Client: The target is a PAS domain-containing protein from Polyangiaceae, possibly just one domain of it: MSAAEFDGLHFGAIRLDRHGTVKAYNDWEAALARRDKGTVLGKNFFTDVAPCTDVAAFRGRLDRLALSGDKSYVFDFDFEFPWGKRKVRIRFLVESDDERWVFVTDVT

My starting design is an 85-residue minibinder: GKKFSDEEAKKIVDDLIDVLLIMLIRALDDPIDASEKGVERLERLLEMIKEEFEEIAEDFNDEDKREEFEMAKRSLKRIIKRRSQ

Here is the predicted structure of the unmutated complex.
Amino acid sequence: MSAAEFDGLHFGAIRLDRHGTVKAYNDWEAALARRDKGTVLGKNFFTDVAPCTDVAAFRGRLDRLALSGDKSYVFDFDFEFPWGKRKVRIRFLVESDDERWVFVTDVT
Amino acid sequence: GKKFSDEEAKKIVDDLIDVLLIMLIRALDDPIDASEKGVERLERLLEMIKEEFEEIAEDFNDEDKREEFEMAKRSLKRIIKRRSQ
Repeated sequence: MSAAEFDGLHFGAIRLDRHGTVKAYNDWEAALARRDKGTVLGKNFFTDVAPCTDVAAFRGRLDRLALSGDKSYVFDFDFEFPWGKRKVRIRFLVESDDERWVFVTDVT
Repeated sequence: GKKFSDEEAKKIVDDLIDVLLIMLIRALDDPIDASEKGVERLERLLEMIKEEFEEIAEDFNDEDKREEFEMAKRSLKRIIKRRSQ
């Protein structure tokens, strides 16, 4: 993975495996969430990194998408942080059971 | 009149965004795609996608989805330009 180009994207990009383990997490997303990437990689996105996403409207959608065989799904979601909520657009893209992408863009 | 319904146009644009994002993540993962030949292939594929989008642009009025397409396209173009230098 070209880390510099991945981190230079103007949107968030997160790769998860089938268990929700973070396999990739770019600087745009890290800046949005005010997280150190070193503390995120290898952790469970839904239980450890972003608990607000451990709900039917987010985690449940990704799980159903992976089971259905459909490739992508797009929706708006409120990320919840200690400093406030941030409305984002989420695009799920499932390449395989162990390659699940979450793309994050700002919505204003 | 219109060639595509609103629903058809949205689906086509979602498919194009998906393809752009797949091209993007593969270019980031594959050093061979960073080669001169890989860059030329990415440029050709990107041009095909732009032409397809232009065919539906008159029938397409979802500004949020248009911005998603443009953002994915710009990201891929930036990588191509950087690797062409």

Where does it sit?

Consultant: Against the target's strands and N-terminal segment. Binder helix 1 lies over a hydrophobic patch of target F6, L9, F11, L93, W101 and F103, flanked by acidic E95 and E99. Binder helix 3 runs from target R89 and R91 past H10 to E5. All structures and outcomes here are computed, with no affinity measured. We compare each mutant with the incumbent, the best binder design so far.

Client: Take L21Y, D29N and R83V. Binder L21 rests on target F11, L93 and F103, D29 touches target M1 near E99, and R83 pairs with target E5.

Consultant: That mutant scores far below the incumbent and has no reliable docked structure. A larger, polar tyrosine may fit the hydrophobic patch poorly, but three simultaneous mutations leave the cause open.

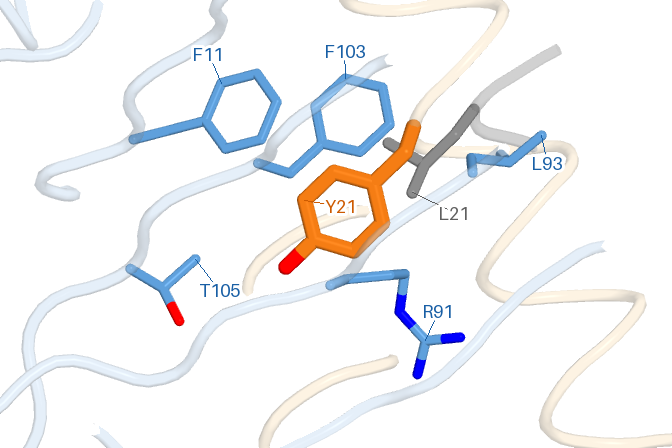
Binder L21Y beside target F11, L93 and F103, with the old side chain gray, the new one orange and target residues blue. Dashes in these pictures mark polar contacts in a single prediction; the text follows the consensus of the predictions, so the two can differ.

Client: What about D14E, K65E and I79F? Binder D14 forms a salt bridge with target R91, K65 sits near that same positive charge, and I79 touches target E5.

Consultant: A large predicted loss, with the binder's placement uncertain. K65E should relieve repulsion, so the longer acid at 14 or the bulky ring at 79 may be responsible, though none is tested alone.

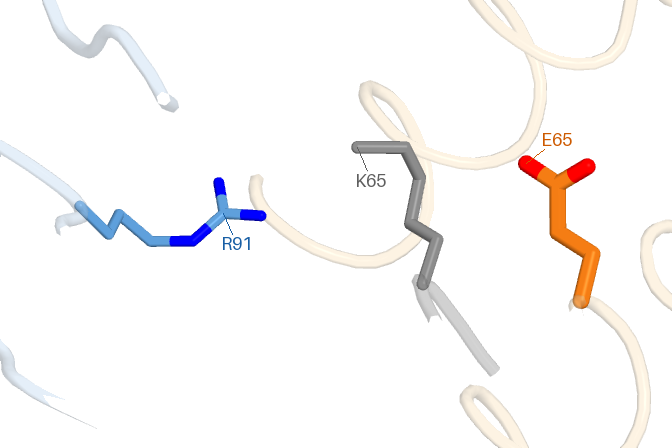
Binder K65E near target R91, overlaid on the incumbent's pose.

Client: And L21N, L24Y and R78S? Besides L21 on its patch, binder L24 contacts target L9, and R78 leans on target H10.

Consultant: Predicted affinity is much lower, and no dependable pose emerges. Asparagine would put a polar amide among hydrophobic side chains, a plausible cost, although the other mutations may contribute.

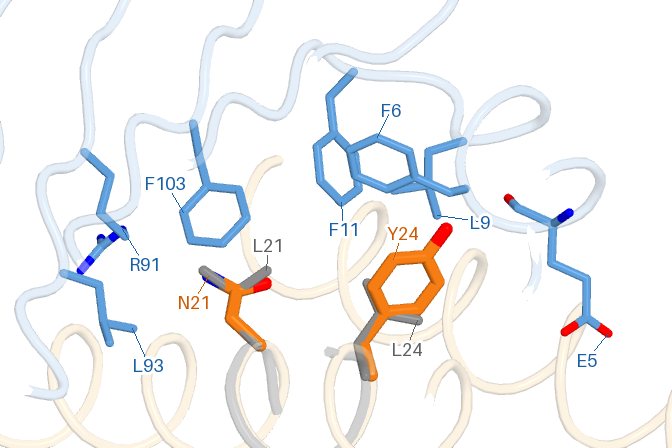
Binder L21N and L24Y overlaid on the incumbent's pose, near target L9, F11, L93 and F103.

Client: Consider K10E, R26I and E36P. Binder K10 and E36 make no lasting target contact, while R26 bridges to target E95 and E99.

Consultant: The set is predicted to destabilize the complex severely, leaving no trustworthy pose. Isoleucine cannot pair with those acids, and proline could also disturb binder helix 2.

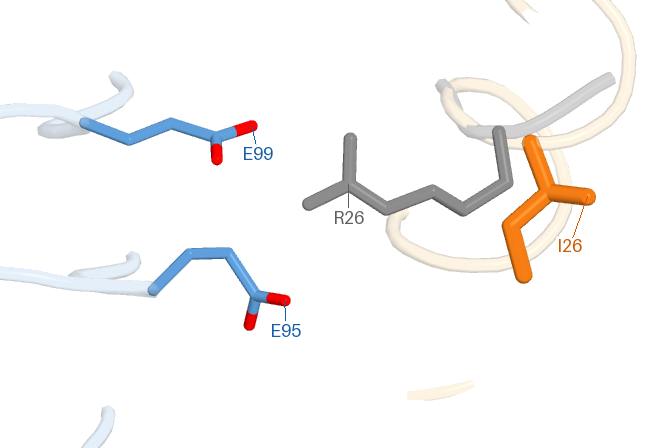
Binder R26I overlaid on the incumbent's pose, beside target E95 and E99.

Client: How does R26Y fare alone, replacing that same bridging arginine?

Consultant: It too scores far below the incumbent, without a settled pose. Here position 26 is isolated. Neither tyrosine nor isoleucine is charged, which suggests that this acidic edge of the target wants a positive partner.

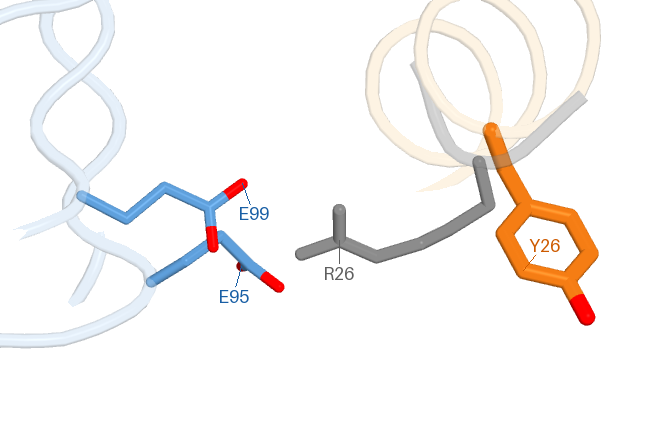
Binder R26Y overlaid on the incumbent's pose, with target E95 and E99.

Client: Now D14N, I22R and R83K. Binder D14 and R83 pair with target R91 and E5, and I22 touches target K71, L93 and E95.

Consultant: Predicted affinity is about the same, so the incumbent stays. Binder N14 hydrogen-bonds to target R91, and R22 still lies against target L93 and E95, perhaps using its hydrocarbon stem. Binder K83 has no regular partner, and R26 loses its bridge to target E95. These particular salt bridges appear dispensable in this combination.

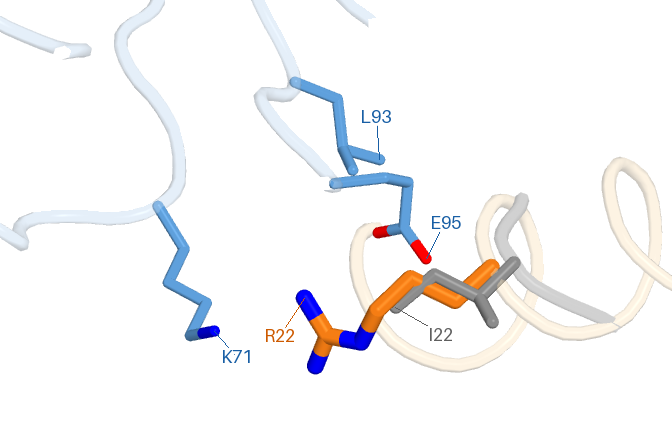
Binder I22R with target K71, L93 and E95.

Client: What does R82I do? The binder's arginine forms a salt bridge with target E5.

Consultant: It scores level with the incumbent and is not kept. The isoleucine only grazes target E5. Binder S75 picks up target L9, H10 and F11, while binder L24, R26 and M71 each lose a contact. Binder R83 also pairs with target E5, which may make R82 redundant.

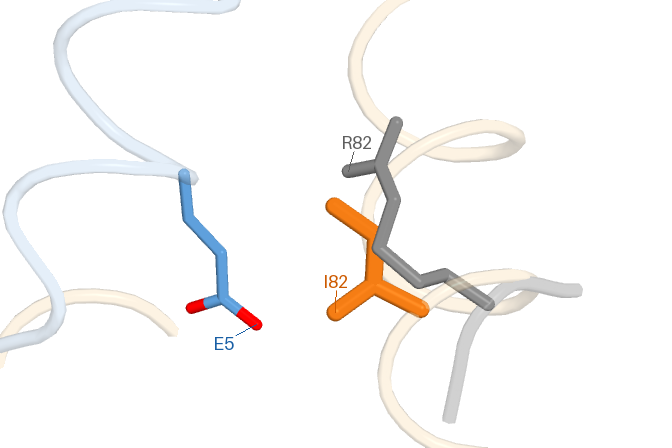
Binder R82I beside target E5.

Client: Suppose we combine L24K, I25Y and D29E. Binder L24 touches target L9, I25 sits on target W101 and F103, and D29 lies by target M1 and E99.

Consultant: That is computed to be highly unfavorable, and the docking is unresolved. Lysine brings charge to a hydrophobic contact, tyrosine may crowd the aromatic rings, and glutamate remains an acid near an acid. Any could matter.

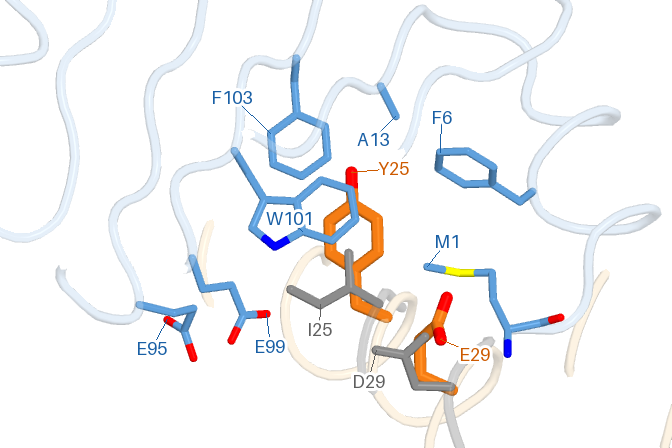
Binder I25Y and D29E overlaid on the incumbent's pose, near target M1, E99, W101 and F103.

Client: And E68W by itself? Binder E68 lies against target R89 and pairs with target R91.

Consultant: The predicted loss is large, with no credible pose. Tryptophan removes a negative charge beside two arginines and adds considerable bulk, either of which could explain it.

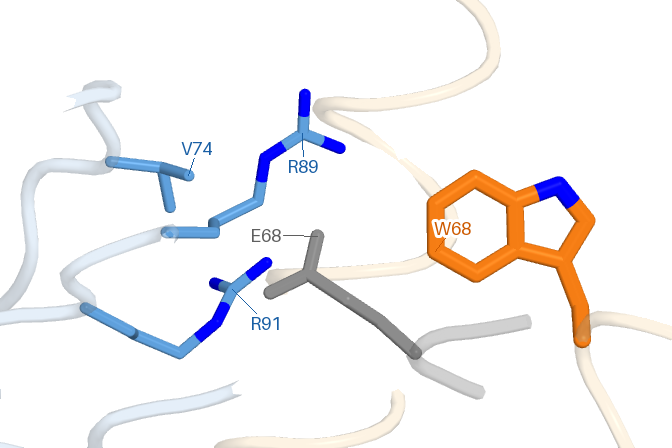
Binder E68W overlaid on the incumbent's pose, with target V74, R89 and R91.

Client: What about E67R? Binder E67 has no consistent contact with the target.

Consultant: It is predicted to stabilize the complex and becomes the incumbent. Binder R67 hydrogen-bonds to the backbone of target D106, and binder D64 gains a hydrogen bond to target T108, although R26 loses its bridge to target E99. Arginine's reach and donor groups probably suit the target's C-terminal end, where glutamate had nothing to offer a backbone carbonyl.

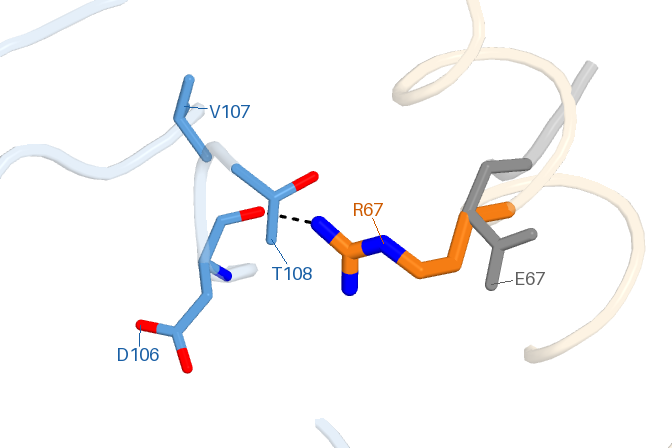
Binder E67R with target D106, V107 and T108.

Client: On that background, take D64M, E68W and R82K. Binder D64 touches target V107 and hydrogen-bonds to T108, E68 pairs with target R89 and R91, and R82 with target E5.

Consultant: This scores far below the incumbent and cannot be placed reliably. E68W alone already gave a large predicted loss, so we learn little about the other two, though methionine would give up aspartate's hydrogen bonding.

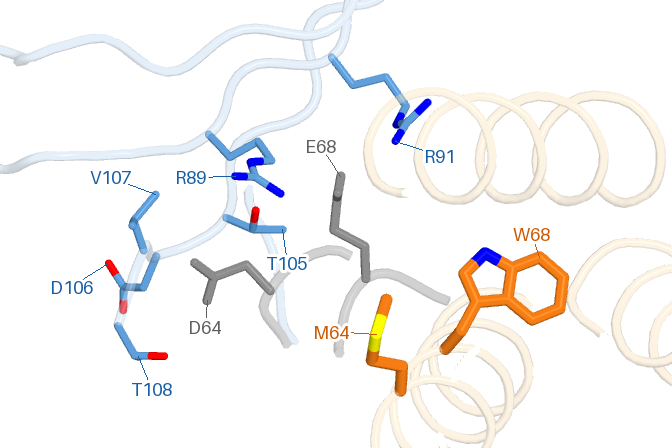
Binder D64M and E68W overlaid on the incumbent's pose, near target R89, R91, V107 and T108.

Client: How about K65T, E68D and S75D? Binder K65 sits close to the like charges of target R89 and R91, E68 pairs with both, and S75 just brushes target L9 and F11.

Consultant: Predicted affinity is higher, and all three carry forward. Binder T65 hydrogen-bonds to target R89. Binder D68 keeps the bridge to target R91 and hydrogen-bonds to target T105. Binder D75 nestles against target L9, H10 and F11, hydrogen-bonding to H10, including its backbone. Binder D18 loses its bridge to target R91. Less repulsion and more hydrogen bonding probably outweigh that, but the credit cannot be divided.

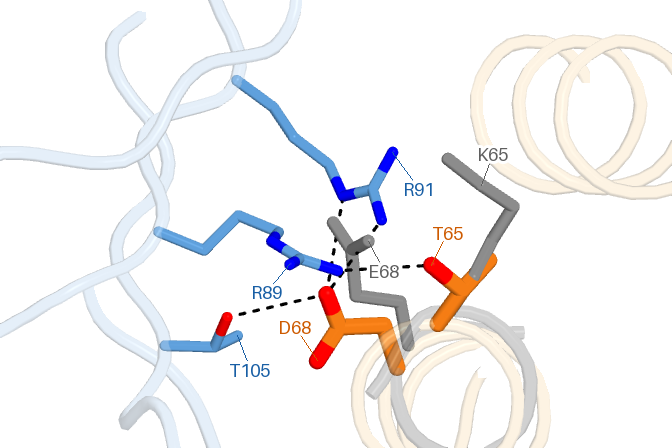
Binder E68D and K65T with target R89, R91 and T105.

Client: What happens with R83K alone? The binder's arginine still pairs with target E5.

Consultant: There is no clear predicted change, and the incumbent stands. Lysine holds no stable target contact, and binder D68 loses some packing against target R91. As before, the bridge from 83 seems to contribute little.

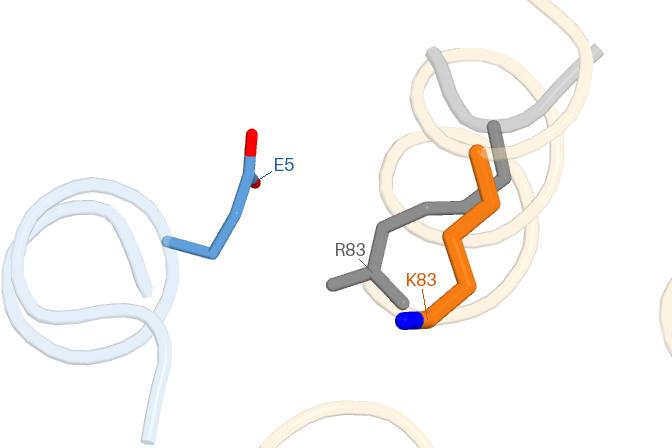
Binder R83K beside target E5.

Client: Consider L21V, L24M and D75G. Binder L21 contacts target F11 and F103, L24 contacts target L9 and F11, and D75 hydrogen-bonds to target H10.

Consultant: Together they are predicted to destabilize the complex greatly, and no convincing pose remains. Valine may leave a gap, while glycine removes the side chain's hydrogen bonding and tends to weaken a helix. All three border target F11, so their effects could compound.

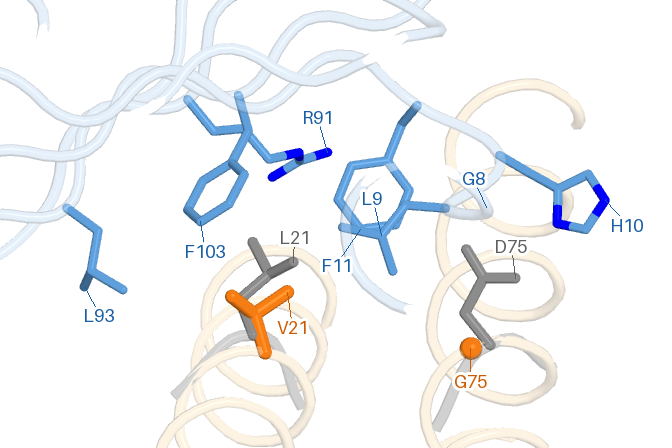
Binder L21V and D75G overlaid on the incumbent's pose, near target L9, H10, F11 and F103.

Client: And L24I, D64N and A72V? Binder L24 lies on target L9 and F11, D64 meets target V107 and T108, and A72 scarcely reaches target F11.

Consultant: A predicted gain, making this the incumbent. Binder I24 keeps both contacts, and V72 now presses against target F11. Binder N64 retains target V107 and the backbone hydrogen bond to T108, whose other hydrogen bond it loses, while binder R67 gains one to T108. Binder D14 also reaches target V74, and R82 loses its bridge to target E5. Fuller packing around target F11 is a plausible reason, but A72V is not isolated.

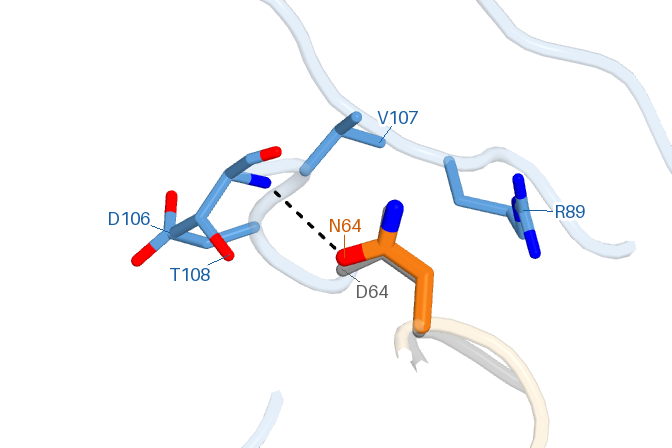
Binder D64N with target R89, D106, V107 and T108.

Client: What about L28A, D68E and I79V? Binder L28 rests on target E5 and F6 and shares a backbone hydrogen bond with S2. Binder D68 engages target R91 and T105, and I79 touches target E5.

Consultant: The mutant scores far below the incumbent. Binder A28 touches only target M1, and V79 hardly reaches target E5. Binder E68 keeps the bridge to target R91 but loses the hydrogen bond to T105. Regained salt bridges from binder D18 and R26 evidently do not compensate. Since glutamate served at 68 earlier, I suspect the loosened hold on the target's N-terminal segment, though the mutations are not separated.

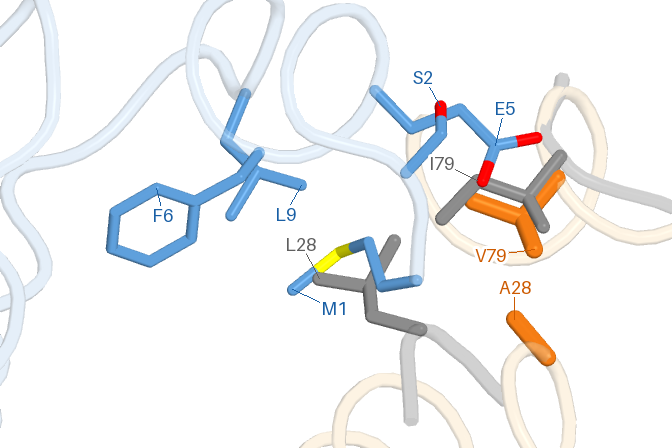
Binder L28A and I79V with target M1, S2, E5, F6 and L9.

Client: Which design comes out best overall?

Consultant: The one carrying L24I, D64N, K65T, E67R, E68D, A72V and S75D. It scores far above the start, and its interface is predicted with confidence: GKKFSDEEAKKIVDDLIDVLLIMIIRALDDPIDASEKGVERLERLLEMIKEEFEEIAEDFNDENTRRDFEMVKRDLKRIIKRRSQ

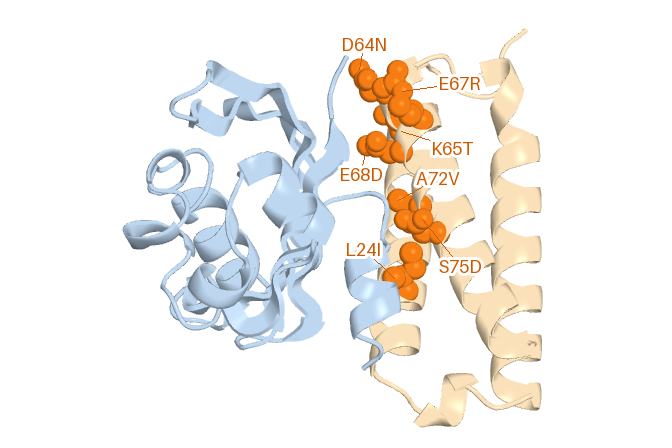
The whole final complex, with the target pale blue, the binder pale orange and side chains that differ from the start as orange spheres.

Client: So what does this target want from a binder?

Consultant: The predictions favor aliphatic side chains over its hydrophobic patch: binder L21, I24, I25, L28 and V72 against target F6, L9, F11, W101 and F103. Around them, they favor a positive binder residue at 26 by target E95, arginine at 67 by target D106 to T108, and an acid at 68 for target R91. Short polar binder residues suit 64, 65 and 75, facing target T108, R89 and H10 respectively. Binder 82 and 83 seem tolerant individually.

The clearest things to avoid are tyrosine at 26 and tryptophan at 68, each tested alone. The predictions also disfavor shrinking the binder's central hydrophobic residues or making them aromatic or polar, though that evidence comes from combined mutations.